# Mutating a minibinder against a bacterial spermine/spermidine acetyltransferase

The target is a bacterial spermine/spermidine acetyltransferase, an enzyme that transfers acetyl groups to polyamines.

Target sequence: MYKYREATENDFNEICSLIKSREEMFLVYPKGNYPLTVAQITELSKERMELTVAVDEFGIVGFANIYDYNENEYVFIGNVIIEKQYRGKGLGKEIVSYMLEKAFVKYGLCEVRISVFSENIPALLLYSNFGFTPYALEERKNHEGRRVALIHMKMENNRLKGILLASRKK

The binder has 67 residues and three helices.

Starting sequence: MVKYSKEEKAEAIKEMNKLRDRLLDKGEKGGIVELTPDDIKALMAFFDFMGNDDPEKLRIFLDILSR

The site spans a target helix, bearing I121, L124, L125, S128 and N129, and the neighbouring strands, which include P134 to E139 and R147 to A149. At the start, binder helix 1 lies against the strands, and the following loop makes backbone hydrogen bonds to target Y135 and L137. Helices 2 and 3 each reach both parts of the site.

All structures and binding outcomes here are computed predictions, with nothing measured. Each step mutates the best design so far, called the reference.

## Step 1: L23T

With L23T, the binder likely ranks far below the starting design. L23, in helix 1, rests against target L137, E138, E139 and A149, whereas threonine holds no steady contact. Neighbouring L24 also loses target R147. Threonine is probably too short, and branched too near the backbone, to cover this patch.

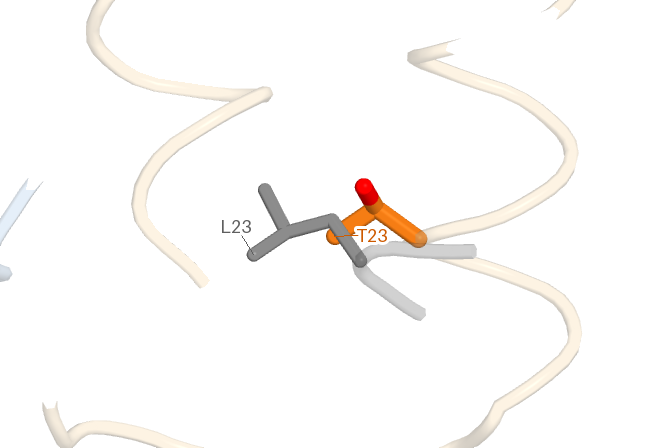
L23T, with the old binder laid onto the new pose, the old side chain gray and the new one orange; target residues, otherwise blue, are too distant to be drawn. The close-ups each come from a single predicted structure, whose polar contacts are dashed; the discussion ignores those that don't recur across predictions.

## Step 2: L23I

With L23I, the binder is expected to bind far less tightly. Isoleucine only grazes target L137, and binder L24 again loses target R147. Since isoleucine matches leucine in size and hydrophobicity, the loss points to shape, particularly the beta branch it shares with threonine. L23 stays.

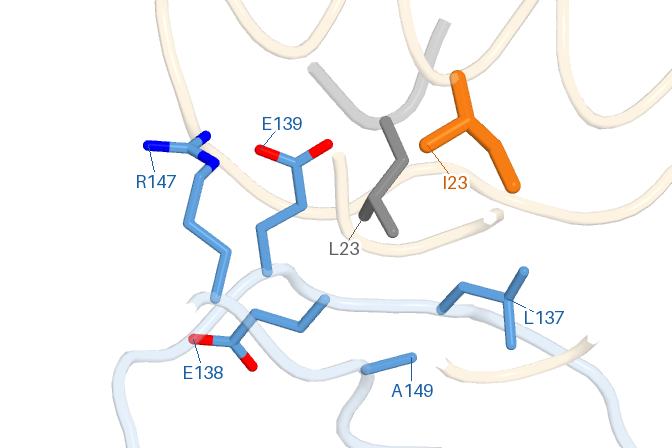
L23I beside target L137, E138, E139, R147 and A149.

## Step 3: F47N

F47N does essentially nothing to predicted binding and is not kept. The helix 2 phenylalanine lies against target L124, S128 and P134. Asparagine touches L124 and L125, while binder M44 picks up target S128, which may compensate for the missing ring.

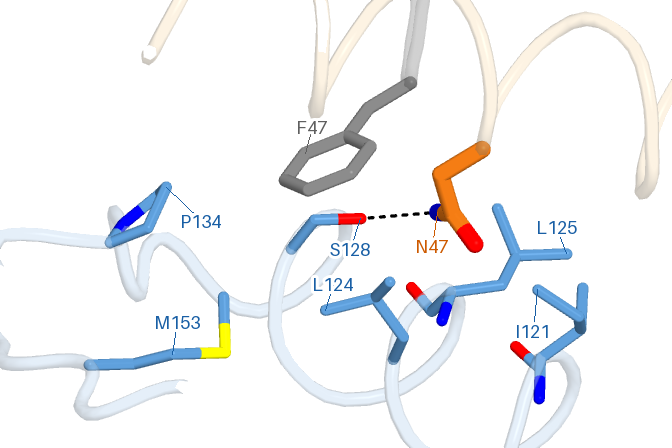
F47N with target L124, L125, S128 and P134.

## Step 4: L35I

Introducing L35I sharply lowers the binder's predicted affinity, so leucine remains. Either residue at this loop position contacts target P134 through L137 and makes a backbone hydrogen bond to Y135. The contacts do not explain the loss.

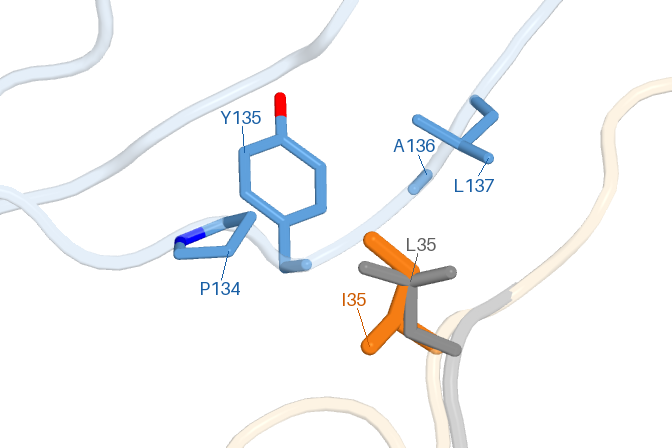
L35I against target P134, Y135, A136 and L137.

## Step 5: L65M

Taken on its own, L65M appears to strongly disfavor modelled binding and is dropped. In helix 3, L65 sits on target L137 and A149, with its backbone hydrogen-bonded to R147. Methionine merely brushes R147 and V148, and binder L24 loses R147. A flexible, unbranched chain may seat this helix end less well.

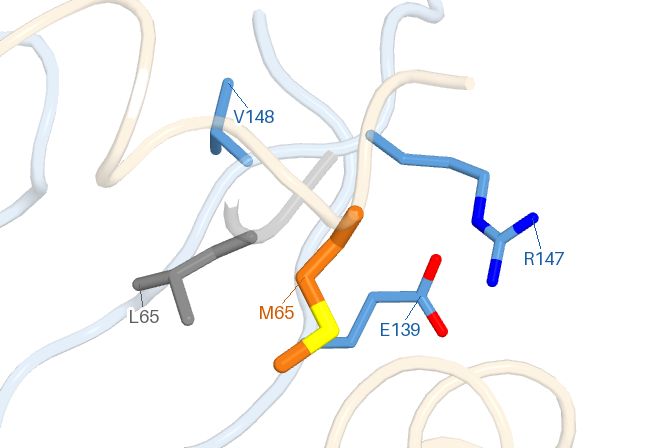
L65M near target E139, R147 and V148, with the old binder laid onto the new pose.

## Step 6: L19K

L19K leaves predicted binding about the same, and the reference stands. The helix 1 leucine touches target L137, while lysine finds no lasting partner. That contact seems dispensable, perhaps because binder L23, L35 and L65 also cover L137.

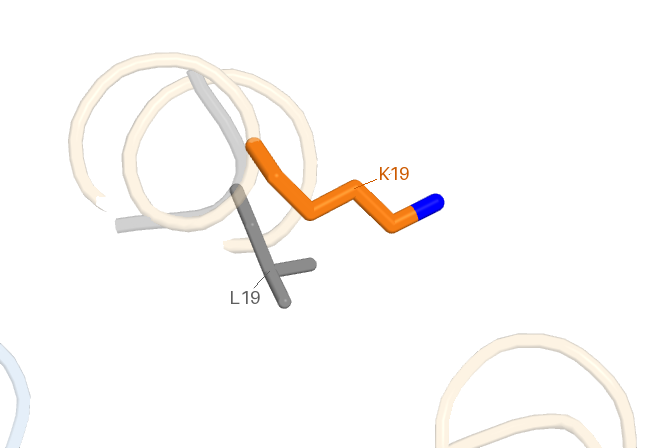
L19K, with the old binder laid onto the new pose and no target residue near enough to draw.

## Step 7: D63N

With D63N, the binder likely ranks below the reference, so aspartate stays. D63, in helix 3, has only a glancing contact with target R146, and asparagine has no steady one. Removing the negative charge may cost a longer-range attraction to that arginine.

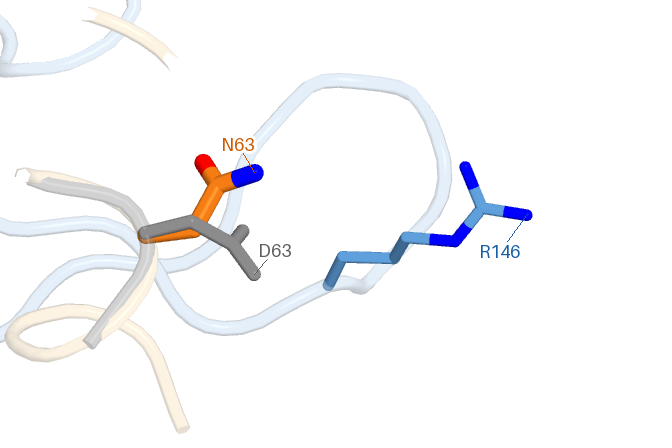
D63N near target R146.

## Step 8: L65N

With L65N, the binder is expected to bind much less tightly. Asparagine contacts target R146 and R147 and hydrogen-bonds to the R147 backbone, while binder I64 gains R147 and V148. As with methionine, however, the hydrophobic contact with target L137 and A149 is gone, and the new interactions apparently cannot replace it. L65 is retained.

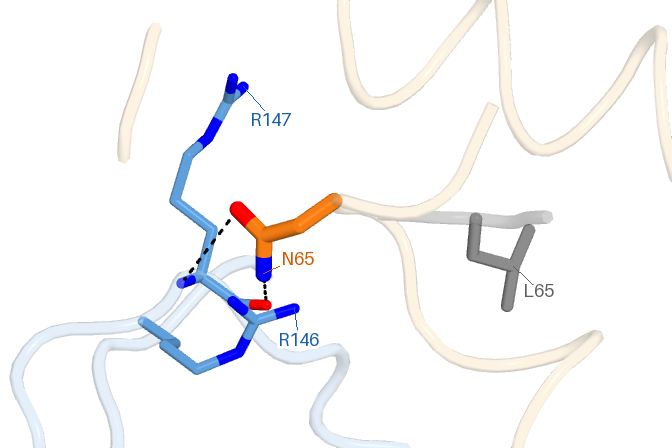
L65N beside target R146 and R147, with the old binder laid onto the new pose.

## Step 9: M16F

M16F improves predicted binding and becomes the reference. Methionine at this helix 1 position has no steady target contact, whereas phenylalanine reaches S118, I121 and L124, plausibly burying hydrophobic surface on the target helix.

Other contacts differ in this design too. Binder L24 now covers the strand patch first held by L23, D21 forms a salt bridge with target R147, and binder F46 and M50 meet the target helix. The gain may therefore involve more than the ring's own contacts.

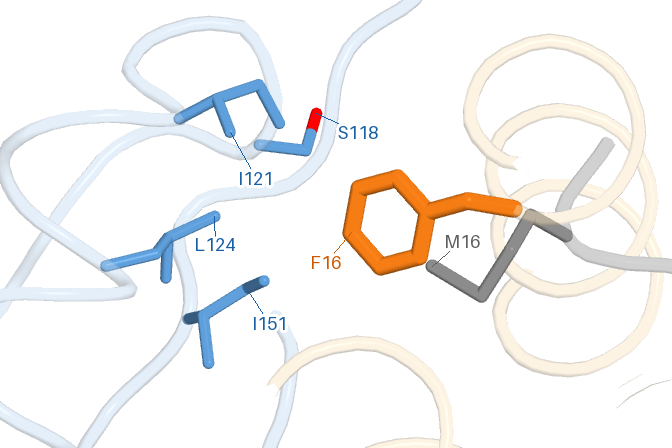
M16F with target S118, I121, L124 and I151, the old binder laid onto the new pose.

## Step 10: F16Y

Introducing F16Y keeps predicted affinity about level, and F16 stays. Tyrosine retains target S118 and I121 and adds a hydrogen bond to the S118 backbone, but gives up L124. Binder M50 also gains target I121. The gains and the loss seem to cancel.

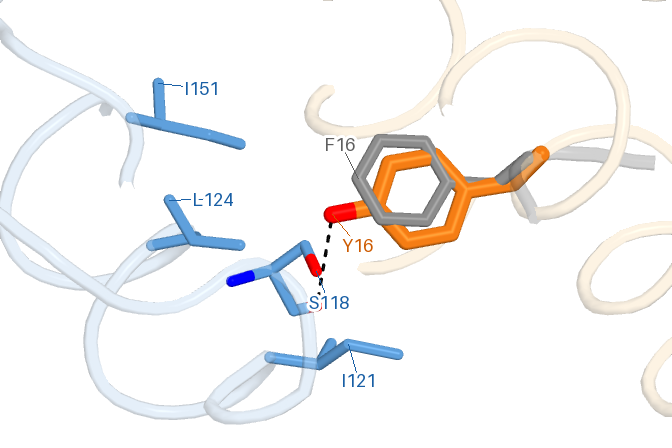
F16Y among target S118, I121, L124 and I151.

## Step 11: I32E

Taken on its own, I32E appears to weigh heavily against computed binding and is discarded. The loop isoleucine leans on target E138. Glutamate also reaches A136 and H152, but brings its negative charge close to that of E138, and the salt bridge from binder D21 to target R147 disappears. Charge repulsion is the likely cause.

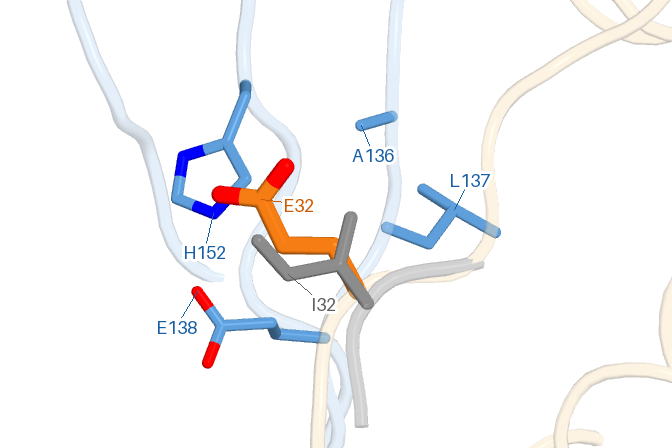
I32E beside target A136, L137, E138 and H152.

## Step 12: E34Q

E34Q makes predicted binding much weaker, so E34 remains. Both residues at this loop position only skim target Y135 and A136, yet the pose shifts. Binder F16 loses target S118 and I121, and R20 loses target V148, while binder L19 and L58 regain their starting contacts. The local contacts do not explain why removing this charge moves the binder.

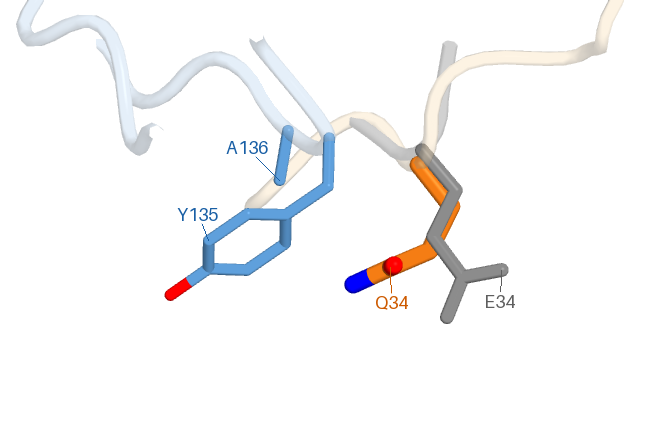
E34Q near target Y135 and A136.

## Step 13: M44F

With M44F, the binder likely ranks alongside the reference, which is unchanged. The helix 2 methionine touches target P134, and phenylalanine adds T133. There seems to be room for a ring here, but little to gain from one.

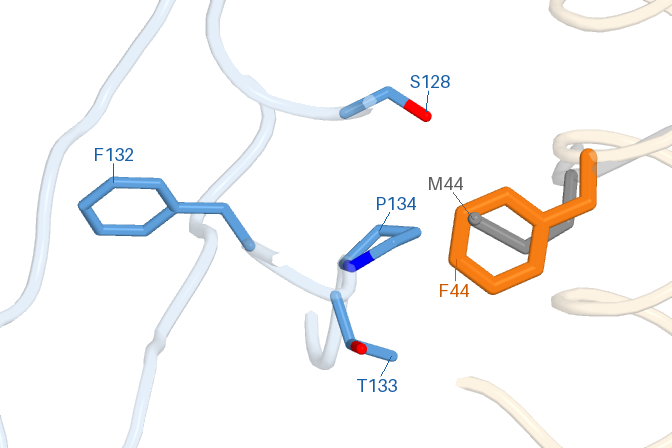
M44F with target S128, F132, T133 and P134.

## Step 14: F47Y

With F47Y, the binder is expected to bind about as tightly, and F47 stays. Phenylalanine contacts target L124, L125, S128 and P134. Tyrosine instead meets I121, L124 and I151 and hydrogen-bonds to the S118 backbone. Binder F16 and F46 lose target I121, and M50 trades target L125 for I121, so the mutation appears mainly to redistribute contacts.

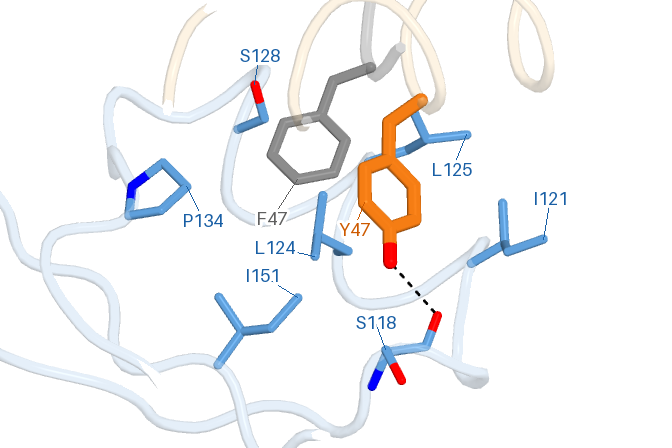
F47Y among target S118, I121, L124, L125, S128, P134 and I151.

## Step 15: M50H

M50H reduces predicted binding and is set aside. The helix 2 methionine rests on target L125, and histidine touches both I121 and L125. Despite the extra contact, a polar imidazole probably suits these aliphatic side chains less well than methionine does.

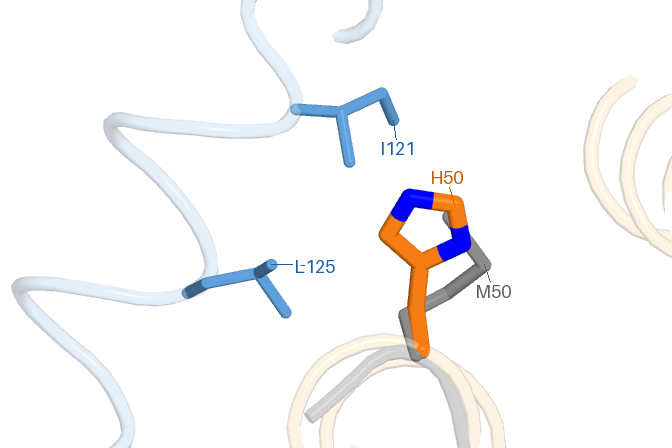
M50H against target I121 and L125.

## Step 16: L24H

Introducing L24H greatly lowers predicted affinity, so leucine is kept. From helix 1, L24 covers target L137, E138, E139, R147 and A149, while histidine only grazes E139 and R147. The pose shifts, returning binder L23 to target E138 and E139 and taking binder F16 off S118 and I121. The flat, polar ring apparently cannot fill the space as leucine does.

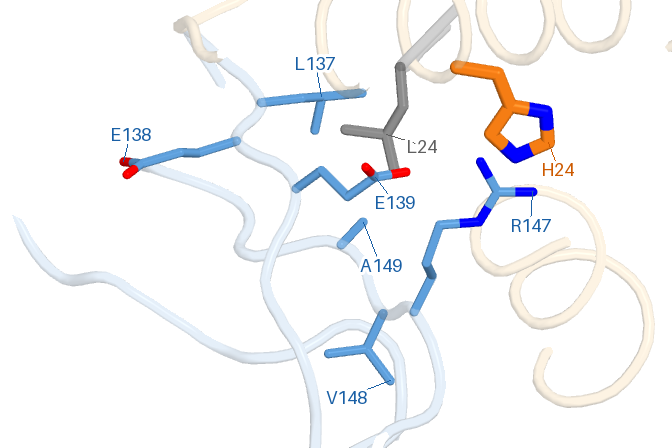
L24H with target L137 to E139 and R147 to A149.

## Step 17: G51D

Taken on its own, G51D appears to favor modelled binding, and it joins M16F in the reference. The helix 2 glycine scarcely reaches target L125, whereas aspartate hydrogen-bonds to N129. Binder V33 also gains contact with target L137. The benefit plausibly comes from giving N129 a polar partner at the edge of the hydrophobic patch.

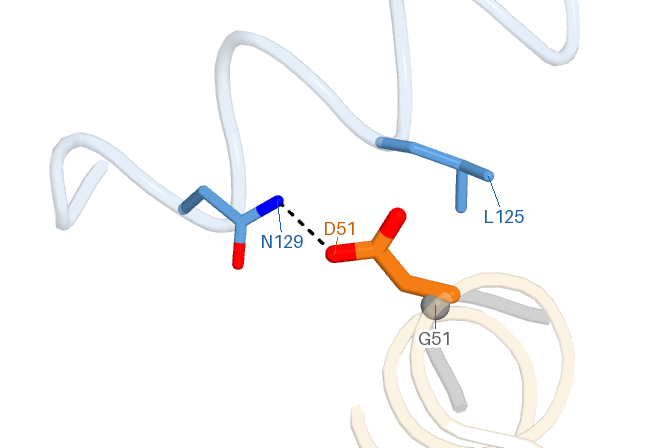
G51D beside target L125 and N129.

## Step 18: F16M

F16M makes predicted binding little different, and F16 stays. The restored methionine touches target S118 but not I121 or L124. Binder R20 loses target S118, and V33 its packing against target L137. The ring's advantage thus seems to depend on context, perhaps because D51 now helps hold the binder against the same target helix.

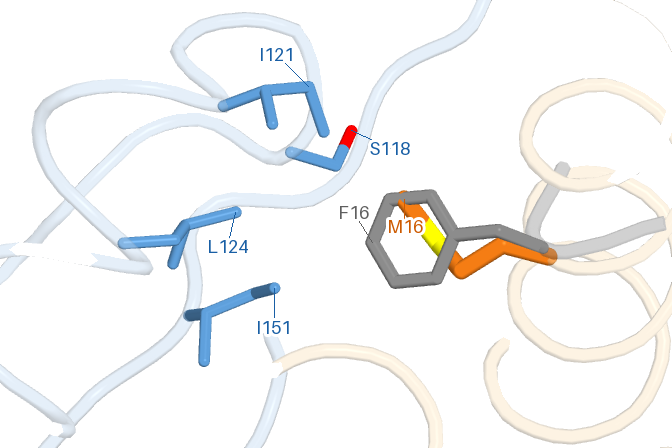
F16M with target S118, I121, L124 and I151.

## Step 19: L24F

With L24F, the binder likely ranks below the reference, and L24 is retained. Phenylalanine contacts the same target residues as leucine, but binder F16 exchanges target I121 for I151, F47 gains target P134, and R20 and V33 lose packing contacts. As with histidine, a ring seems to fit poorly here, though this nonpolar one is less costly.

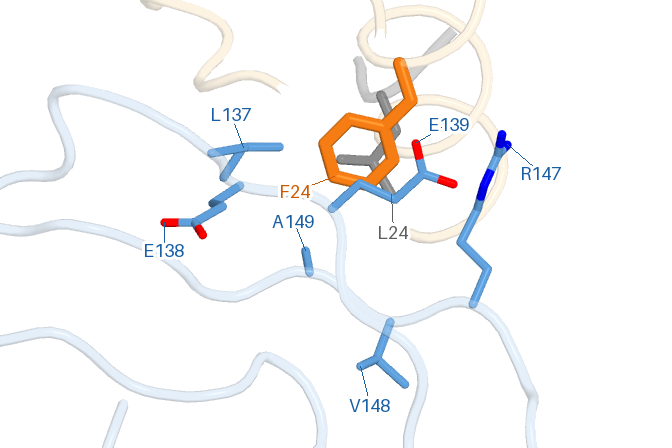
L24F against target L137 to E139 and R147 to A149.

## The final design

The best design carries M16F and G51D. Its predicted binding is far better than that of the starting design, and its interface is modelled with confidence.

Final sequence: MVKYSKEEKAEAIKEFNKLRDRLLDKGEKGGIVELTPDDIKALMAFFDFMDNDDPEKLRIFLDILSR

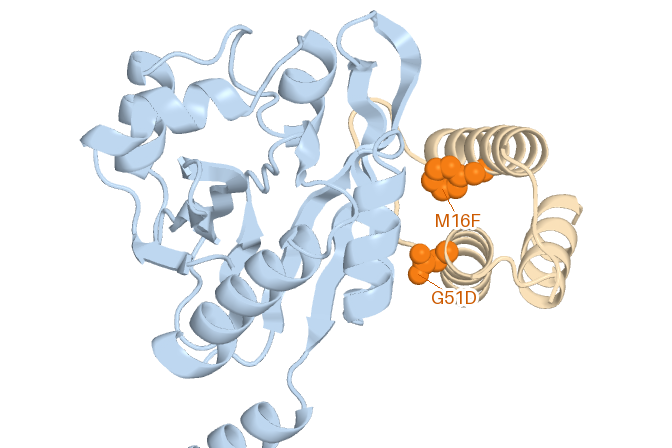
The final complex, with the target pale blue, the binder pale orange and the side chains introduced by M16F and G51D as orange spheres.

## What this target wants from a binder

On the strands, the predictions favor a leucine from helix 1 over target L137 to E139 and A149. L23 fills that role at the start and L24 in the final design, where binder D21 and D25 also form salt bridges with target R147. The loop pairs its backbone with target Y135 and L137 and does best, among the variants tried, with I32, E34 and L35. In the starting pose, D63 and L65 are also preferred, although neither is among the final contacts.

On the target helix, the predictions favor hydrophobic side chains over I121, L124 and L125, supplied by binder F16, F46, F47 and M50, with D51 hydrogen-bonding to target N129. Binder positions 19, 44 and 47 tolerate the substitutions tried, and position 16 accepts tyrosine or, with D51 present, methionine.

The predictions disfavor beta-branched replacements for binder L23 or L35, rings at 24, histidine at 50, an acid at 32 beside target E138, and neutral amides in place of E34 or D63. Touching more target residues does not by itself improve predicted binding, since shape, polarity and charge must also suit the surface.